# Mutating an antibody Fv against a DUF3088 protein

The target, a DUF3088 domain-containing protein from Vibrionaceae: MKPILFVLKMPFQDEGESWICSHCALIEGAIQVNQSWEDHIDIRRIDFPKPRREVVELIGEDKQWLPVLILEDNVTLTDPIEIINYLASTFGGAKVHP

The starting antibody Fv: VH: QVQLVQSGAEVKKPGSSVKVSCKASGGIIMFYDISWVRQAPGQGLEWMGWIDGYDGKTNYAQKFQGRVIITADESSNTAYMELNSLKSEDTAVYYCAKIQYVVTIGKPPTSILYFDIWGQGTMVTVSS VL: DIVLTQTPLSLPVSLGDQASISCRSSQSLLDPNGDNGLHWYLQKPGQSPKLLIYKVSNRASGVPDRFSGSGSGTDFTLKISRVEAEDLGVYFCSQGDDDGRFTFGAGTKLELK

Predicted structure:
Amino acid sequence: MKPILFVLKMPFQDEGESWICSHCALIEGAIQVNQSWEDHIDIRRIDFPKPRREVVELIGEDKQWLPVLILEDNVTLTDPIEIINYLASTFGGAKVHP
Amino acid sequence: QVQLVQSGAEVKKPGSSVKVSCKASGGIIMFYDISWVRQAPGQGLEWMGWIDGYDGKTNYAQKFQGRVIITADESSNTAYMELNSLKSEDTAVYYCAKIQYVVTIGKPPTSILYFDIWGQGTMVTVSS
Amino acid sequence: DIVLTQTPLSLPVSLGDQASISCRSSQSLLDPNGDNGLHWYLQKPGQSPKLLIYKVSNRASGVPDRFSGSGSGTDFTLKISRVEAEDLGVYFCSQGDDDGRFTFGAGTKLELK
Repeated sequence: MKPILFVLKMPFQDEGESWICSHCALIEGAIQVNQSWEDHIDIRRIDFPKPRREVVELIGEDKQWLPVLILEDNVTLTDPIEIINYLASTFGGAKVHP
Repeated sequence: QVQLVQSGAEVKKPGSSVKVSCKASGGIIMFYDISWVRQAPGQGLEWMGWIDGYDGKTNYAQKFQGRVIITADESSNTAYMELNSLKSEDTAVYYCAKIQYVVTIGKPPTSILYFDIWGQGTMVTVSS
Repeated sequence: DIVLTQTPLSLPVSLGDQASISCRSSQSLLDPNGDNGLHWYLQKPGQSPKLLIYKVSNRASGVPDRFSGSGSGTDFTLKISRVEAEDLGVYFCSQGDDDGRFTFGAGTKLELK
């Protein structure tokens, strides 16, 4: 099973305003730079309102914060820097500059 | 590589409080659940509690409920553990540790939790 | 609360020996989905604990294959096939479950005879 990456679908509406998630945007930028990652991961773009059913089915109701990467061994990564660096190390490509 | 860097050793009098810091380096604290574990001299490990770095929700071991306050500050990228009403038996090394989650797929899913990264420890000595 | 009982508390060895450490849980650690939340940490002298094995048998990154873990339910074992000098220290078993509560065994000190 491929690793599963959940990010928020952007832009999204919250309290009458249009938003992006800065951390999900960082990951989307990294994917754009490293397009080959799309062959290796299952990218799911999730609508903002809860319940986020696809997320809940895999990691439960209490942990619906995005982004999250679920690895093949079901370890979860939630730090966008760790996510990008994992993908770069595993599948090749650019890491997050310090 | 994420690292957890803790504040320096402290000497405290009985009845006082201590606040130990735990700064994330190479990562962002708001994405972590940070646990606190202590070890009295020559003794084993004792879990105290943890905080969800994102929403600030806490879970405390019953023994420390009412005496421990765990917080996280996004702007300084630091978690804190404050232990109040110190006694001599609170003399210990205090560790912060990052919780790692492994999900088990099911209906409902379950999680298994362990500590993948530990701080270097902070010695707190309580003496009169 | 779940109590983890380790045996032995002290394990004197010679380098090259096989070592075996037991951890027994007061309650089954088998979750509804078939996994056991039992982990092992090594604390070398003067250092903080470090993850050795998670989820019974999974070695952490950089852990040599002379370390193996086994067990299910209430009975768990850590084995070292050939003890090396860098393996000396205190081994702790630990549990962490979906409720977010953690406990540790009392530790087993692996030391030279």

Residues are numbered sequentially along each chain. H: and L: mark the antibody's heavy and light chains, and unprefixed residues belong to the target.

The site centered on a strand, Asn74 to Thr76, which CDR-H3 joined through backbone hydrogen bonds. CDR-H1 lay against His23 and the stretch from Thr78 to Ile81. H:Asp33 and H:Asp52 formed salt bridges with Lys63, in a loop that also carried Trp65.

All structures were computed, and each outcome reflects a model's rating of the predicted interface rather than a measurement. Every mutant was built on the running best, initially the starting design, and compared with it.

## H:Tyr54 to Phe

Predicted binding was essentially unchanged, and Tyr stayed. In CDR-H2, Tyr had rested against Trp65, whereas Phe made no consistent target contact. That ring contact apparently contributed little.

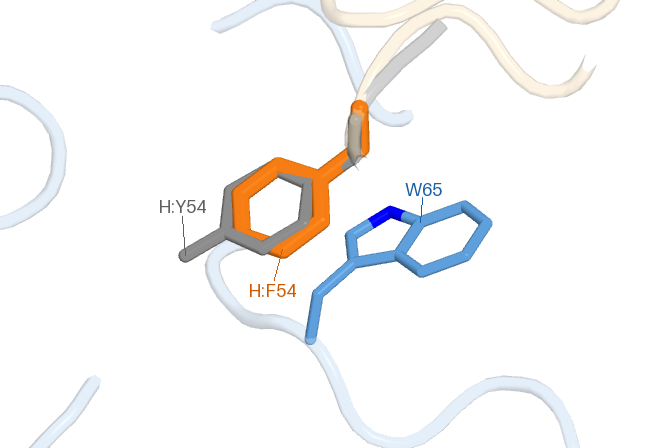
H:Tyr54 to Phe near Trp65, with the old side chain gray, the new one orange and target residues blue. Dashes in these pictures mark polar contacts in a single prediction; the discussion ignores those that don't recur across predictions.

## H:Val102 to Ser

The calculation strongly disfavored this mutant and found no reliable binding arrangement. In CDR-H3, Val had lain against Asn74 and Val75. Smaller, polar Ser probably could not supply the same nonpolar cover for the strand.

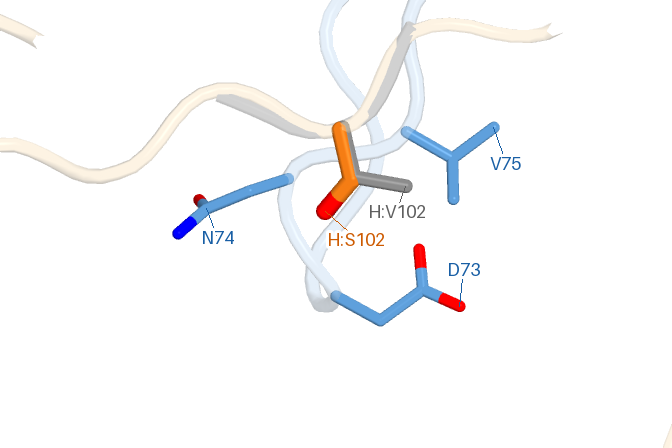
H:Val102 to Ser, with Asp73, Asn74 and Val75.

## H:Tyr54 to Lys

The calculation showed no clear preference, so Tyr again remained. Lys still touched Trp65 but brought a positive charge near Lys63. The position seemed tolerant of quite different chemistry.

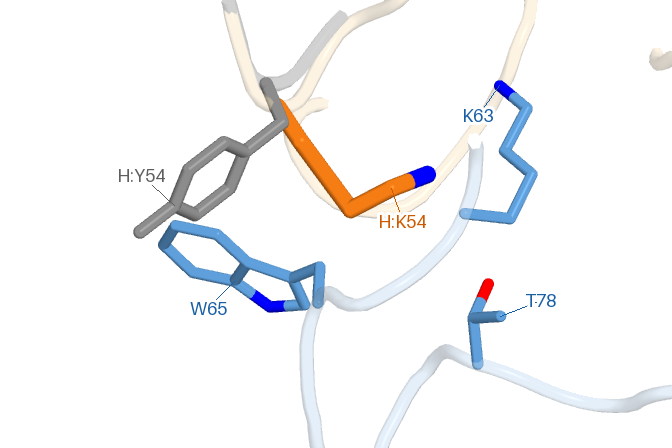
H:Tyr54 to Lys, with Lys63, Trp65 and Thr78.

## H:Asp33 to Tyr

This mutation was predicted to impair binding severely, leaving the complex uncertain. Replacing the CDR-H1 carboxylate with a bulky neutral ring removed a charge partner for Lys63 and may also have crowded it.

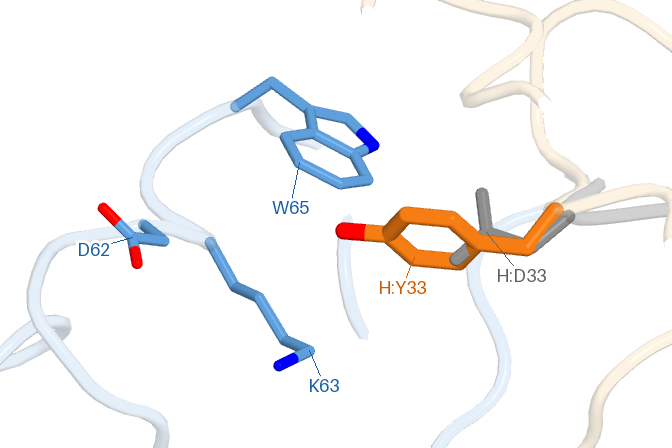
H:Asp33 to Tyr, with Asp62, Lys63 and Trp65.

## H:Val103 to His and L:Tyr54 to His

The pair was heavily disfavored, with no dependable docking. H:Val103 had touched Ile59 and Asn74 and paired with the Asn74 backbone, while the framework residue L:Tyr54 had hydrogen-bonded to Asp73. A polar ring might fit poorly against Ile59, but either mutation could have been responsible.

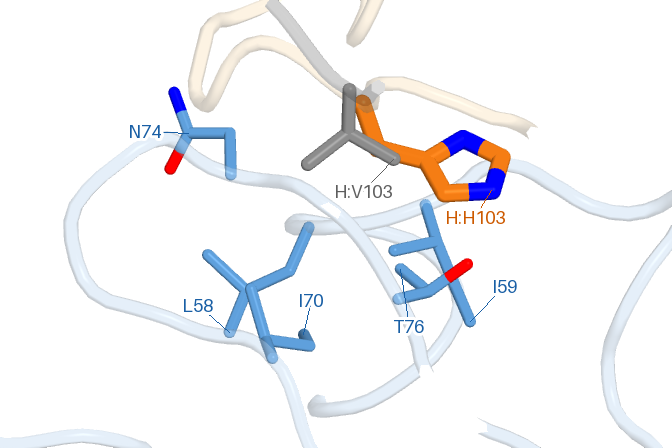
H:Val103 to His, with Leu58, Ile59, Ile70, Asn74 and Thr76.

## H:Tyr32 to Trp and H:Tyr101 to Leu

Together these were predicted to impair binding. In CDR-H1, Trp kept the hydrogen bond to Asp79 but lost the packing there. In CDR-H3, Leu preserved the Lys63 contact and the backbone bonds to Thr76. Although H:Ile105 reached Leu58, the Lys63 salt bridges disappeared and H:Val103 packed less against Asn74, plausibly explaining the decline.

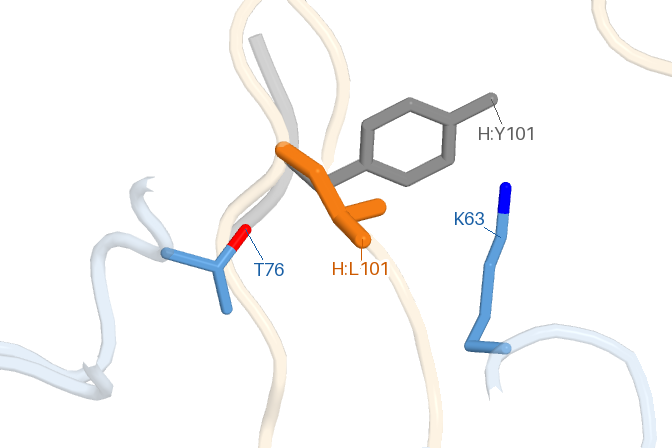
H:Tyr101 to Leu, with Lys63 and Thr76.

## H:Asp52 to Glu and H:Val102 to Thr

Predicted binding fell sharply, and the model could not place the antibody with confidence. Glu lengthened a CDR-H2 partner of Lys63, and Thr swapped a methyl for a hydroxyl beside Val75. The result echoed Ser at H:102, though the effects could not be separated.

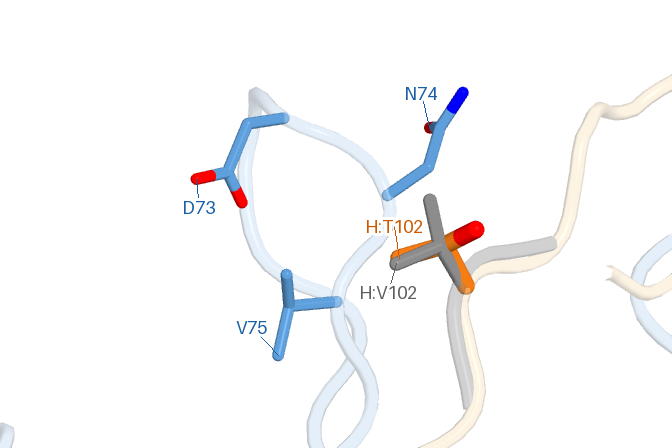
H:Val102 to Thr, with Asp73, Asn74 and Val75.

## H:Phe31 to Val and H:Gly106 to Leu

The calculation strongly disfavored this combination and settled on no trustworthy complex. In CDR-H1, Phe had spanned His23, Thr78, Asp79 and Pro80, a patch Val may be too short to fill. Gly had only grazed Glu57, but Leu could have constrained CDR-H3.

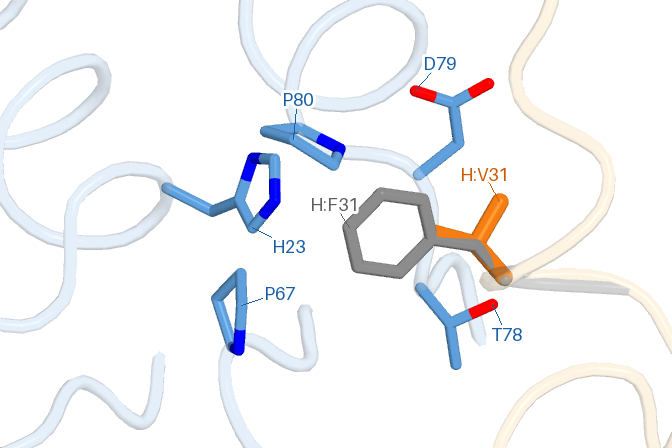
H:Phe31 to Val, overlaid on the earlier pose, with His23, Pro67, Thr78, Asp79 and Pro80.

## H:Tyr101 to Phe

Removing the hydroxyl was predicted to impair binding. Phe stayed paired with the Thr76 backbone but no longer touched Lys63. The H:Asp52 salt bridge and H:Val103's packing against Asn74 also went, suggesting that Tyr's polar tip helped organize its surroundings.

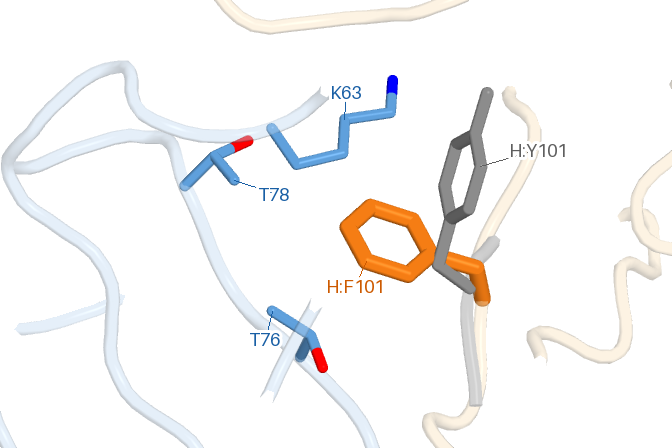
H:Tyr101 to Phe, with Lys63, Thr76 and Thr78.

## H:Pro109 to Leu

This mutant was disfavored. Pro had nestled against the helical residues Glu57, Leu58 and Ile59, whereas Leu merely brushed Gly60. H:Ile105 gained contact with Leu58, but H:Tyr101 and H:Val103 lost some of their hold on the strand. Proline's rigidity may have shaped CDR-H3 to fit.

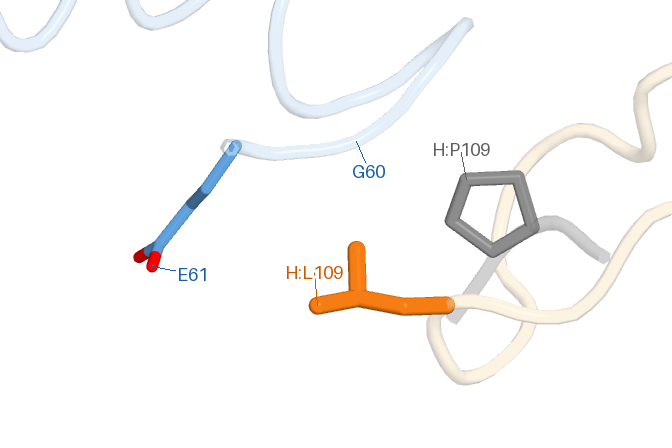
H:Pro109 to Leu, with the old binder overlaid on the new pose, near Gly60 and Glu61.

## H:Ile28 to Phe and H:Tyr32 to Asp

These CDR-H1 mutations were predicted to weaken binding. Phe extended the packing from Ile81 to His23 and Pro80, and H:Lys98 gained a salt bridge to Glu82. Asp, however, gave up Tyr's hydrogen bond and put negative charge near Asp79 and Glu82. Repulsion may have outweighed the gains.

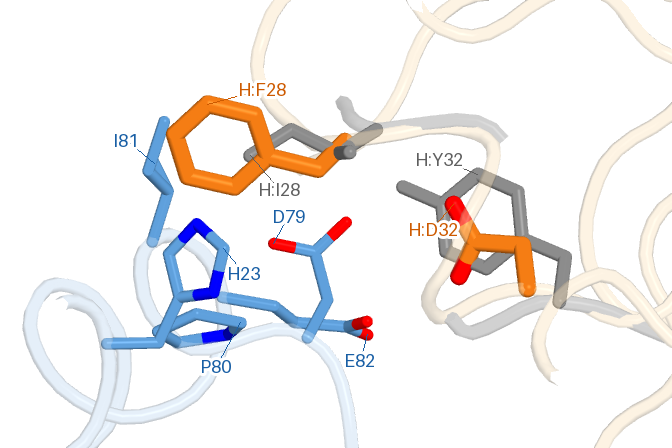
H:Ile28 to Phe and H:Tyr32 to Asp, with His23, Asp79, Pro80, Ile81 and Glu82.

## H:Asp52 to Gln and H:Tyr101 to Ala

The calculation disfavored the pair. Neutral Gln lost the salt bridge to Lys63, and Ala fell short of that lysine while keeping the backbone bonds to Thr76. Either loss could have mattered.

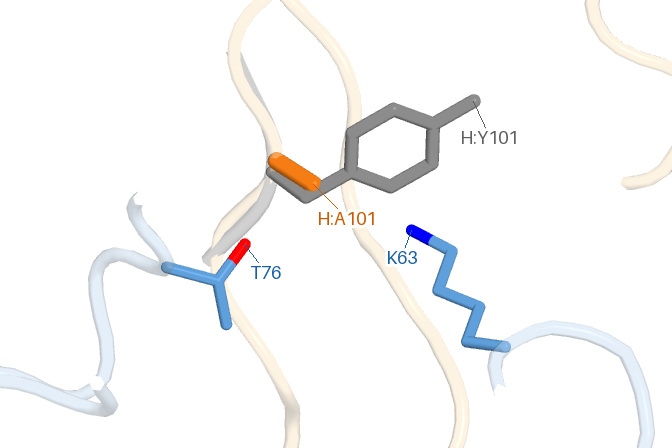
H:Tyr101 to Ala, with Lys63 and Thr76.

## H:Tyr101 to Thr

Thr was predicted to impair binding greatly. The backbone bonds to Thr76 survived, but the Lys63 contact did not. The contacts did not explain why this fared worse than the Ala-containing mutant.

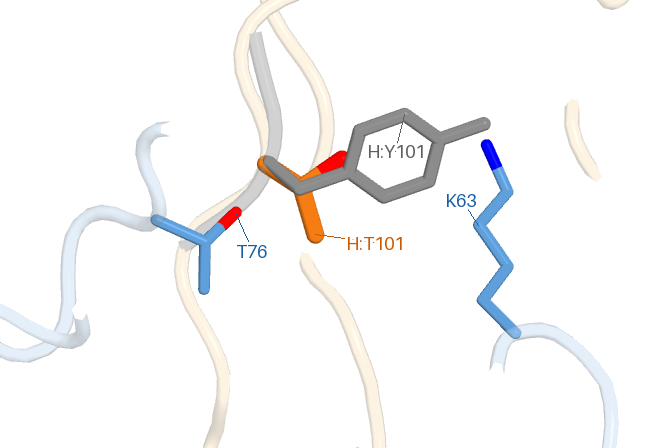
H:Tyr101 to Thr, with Lys63 and Thr76.

## H:Tyr101 to Asp

This mutation was strongly disfavored. Asp formed its own salt bridge to Lys63, H:Ser111 hydrogen-bonded to that lysine, and H:Pro109 reached Gly60. Yet H:Asp33 and H:Asp52 lost their bridges, so the new acid seemed to compete with existing partners.

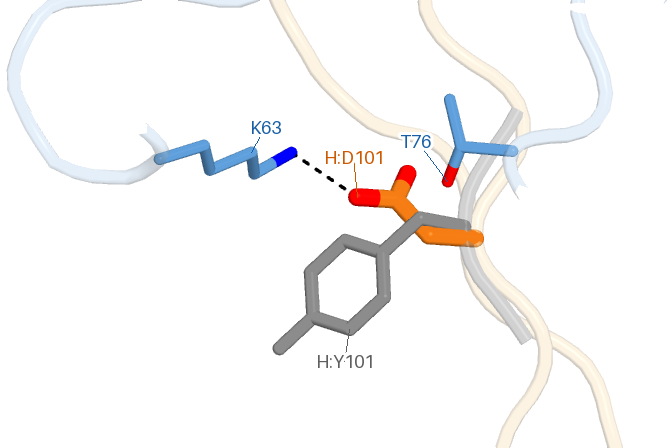
H:Tyr101 to Asp, with Lys63 and Thr76.

## H:Tyr54 to His

His was predicted to improve binding, and this mutant became the running best. It kept the Trp65 contact, and neighboring H:Asp55 now touched Trp65 too. The smaller ring may have let CDR-H2 settle closer.

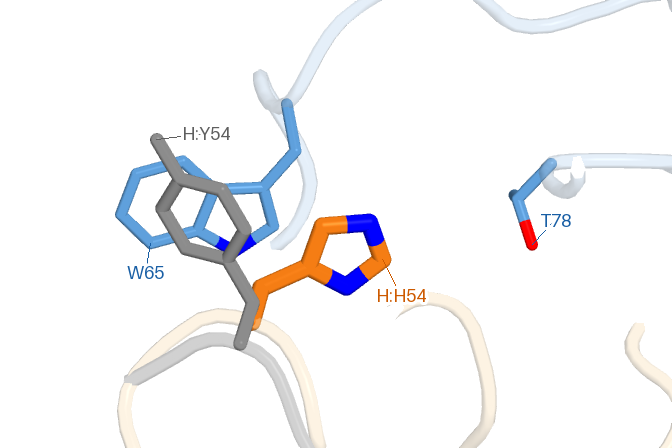
H:Tyr54 to His, with Trp65 and Thr78.

## H:Tyr101 to Arg and H:Ile105 to Lys

The calculation favored this pair, and both joined H:His54 in the running best. Arg retained the Thr76 backbone bonds and lay against Lys63 despite their like charges. Lys gave up the Leu58 contact that Ile had in the preceding design, while H:Pro109 reached Gly60. Like Tyr, Arg is long with a polar tip, and nearby aspartates may have offset its charge, but neither mutation could be credited alone.

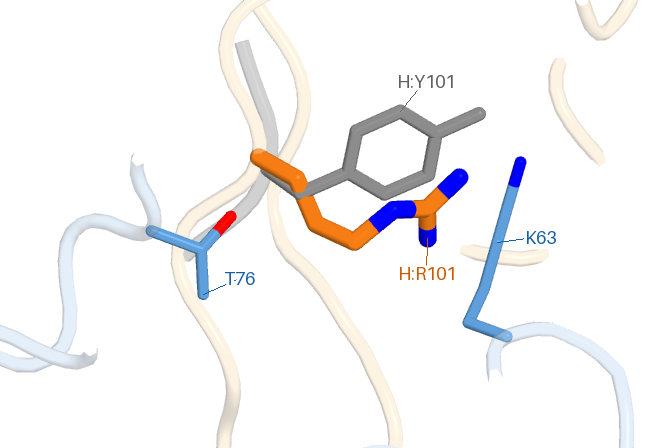
H:Tyr101 to Arg, with Lys63 and Thr76.

## H:Phe31 to Met

Predicted binding improved, and Met was carried forward. It preserved Phe's contacts, including the backbone hydrogen bond to Thr78, while H:Ile28 gained packing against Asp79 and Pro80. A long, flexible side chain may have filled the patch while letting its neighbor approach.

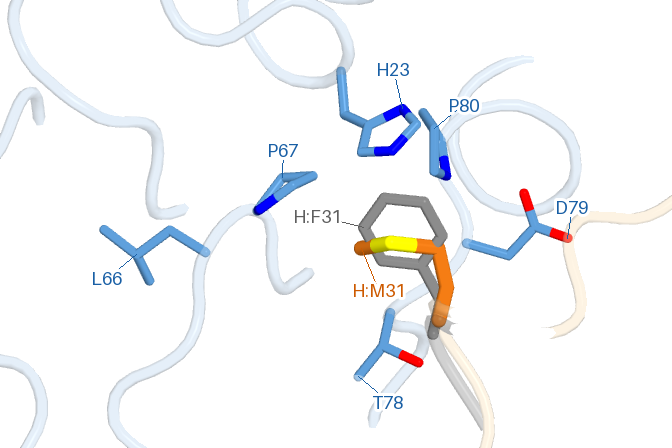
H:Phe31 to Met, with His23, Leu66, Pro67, Thr78, Asp79 and Pro80.

## L:Pro32 to Asp

The calculation was indifferent to this CDR-L1 mutation, and Pro was retained. Neither residue made lasting contact with the target.

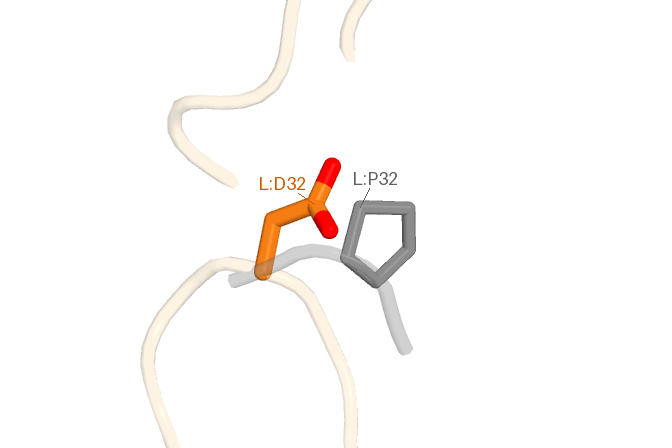
L:Pro32 to Asp, with no target residue close enough to draw.

## The final design

The best design overall: VH: QVQLVQSGAEVKKPGSSVKVSCKASGGIIMMYDISWVRQAPGQGLEWMGWIDGHDGKTNYAQKFQGRVIITADESSNTAYMELNSLKSEDTAVYYCAKIQRVVTKGKPPTSILYFDIWGQGTMVTVSS VL: DIVLTQTPLSLPVSLGDQASISCRSSQSLLDPNGDNGLHWYLQKPGQSPKLLIYKVSNRASGVPDRFSGSGSGTDFTLKISRVEAEDLGVYFCSQGDDDGRFTFGAGTKLELK

It carried H:Phe31 to Met, H:Tyr54 to His, H:Tyr101 to Arg and H:Ile105 to Lys. Its interface was modeled confidently, and it was predicted to bind far better than the start. Its target contacts came from the heavy chain and now included H:Val2 and H:Lys98 against Glu82.

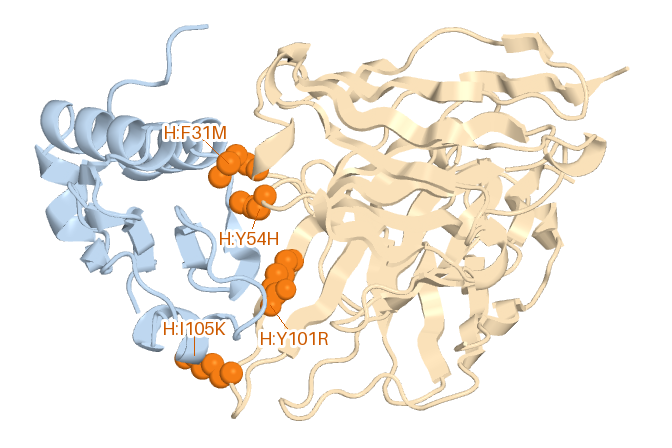
The final complex, with the target pale blue, the binder pale orange and the mutated side chains as orange spheres.

## What this target wants

The predictions favored a CDR-H3 whose backbone paired with Asn74 and Thr76 through H:103 and H:101. Around that pairing they preferred compact, nonpolar Val at H:102 and H:103, and Pro at H:109 against the helix. Every mutant with a polar residue at those valine positions fared badly, though only Ser at H:102 was tested alone.

Around Lys63, they favored Asp at H:33 and H:52, plus a long, polar-tipped side chain at H:101, either Tyr or Arg (the latter tested only alongside H:Lys105). Short, acidic or purely hydrophobic replacements at H:101 were disfavored. Beside Trp65, H:54 was tolerant, with His preferred.

At the His23 and Pro80 patch, the predictions favored a long hydrophobic residue at H:31, Met over Phe, supported by H:Ile28 and by H:Tyr32 hydrogen-bonding to Asp79. They argued against adding negative charge near Asp79 and Glu82, and against new contacts gained at the expense of the Lys63 salt bridges.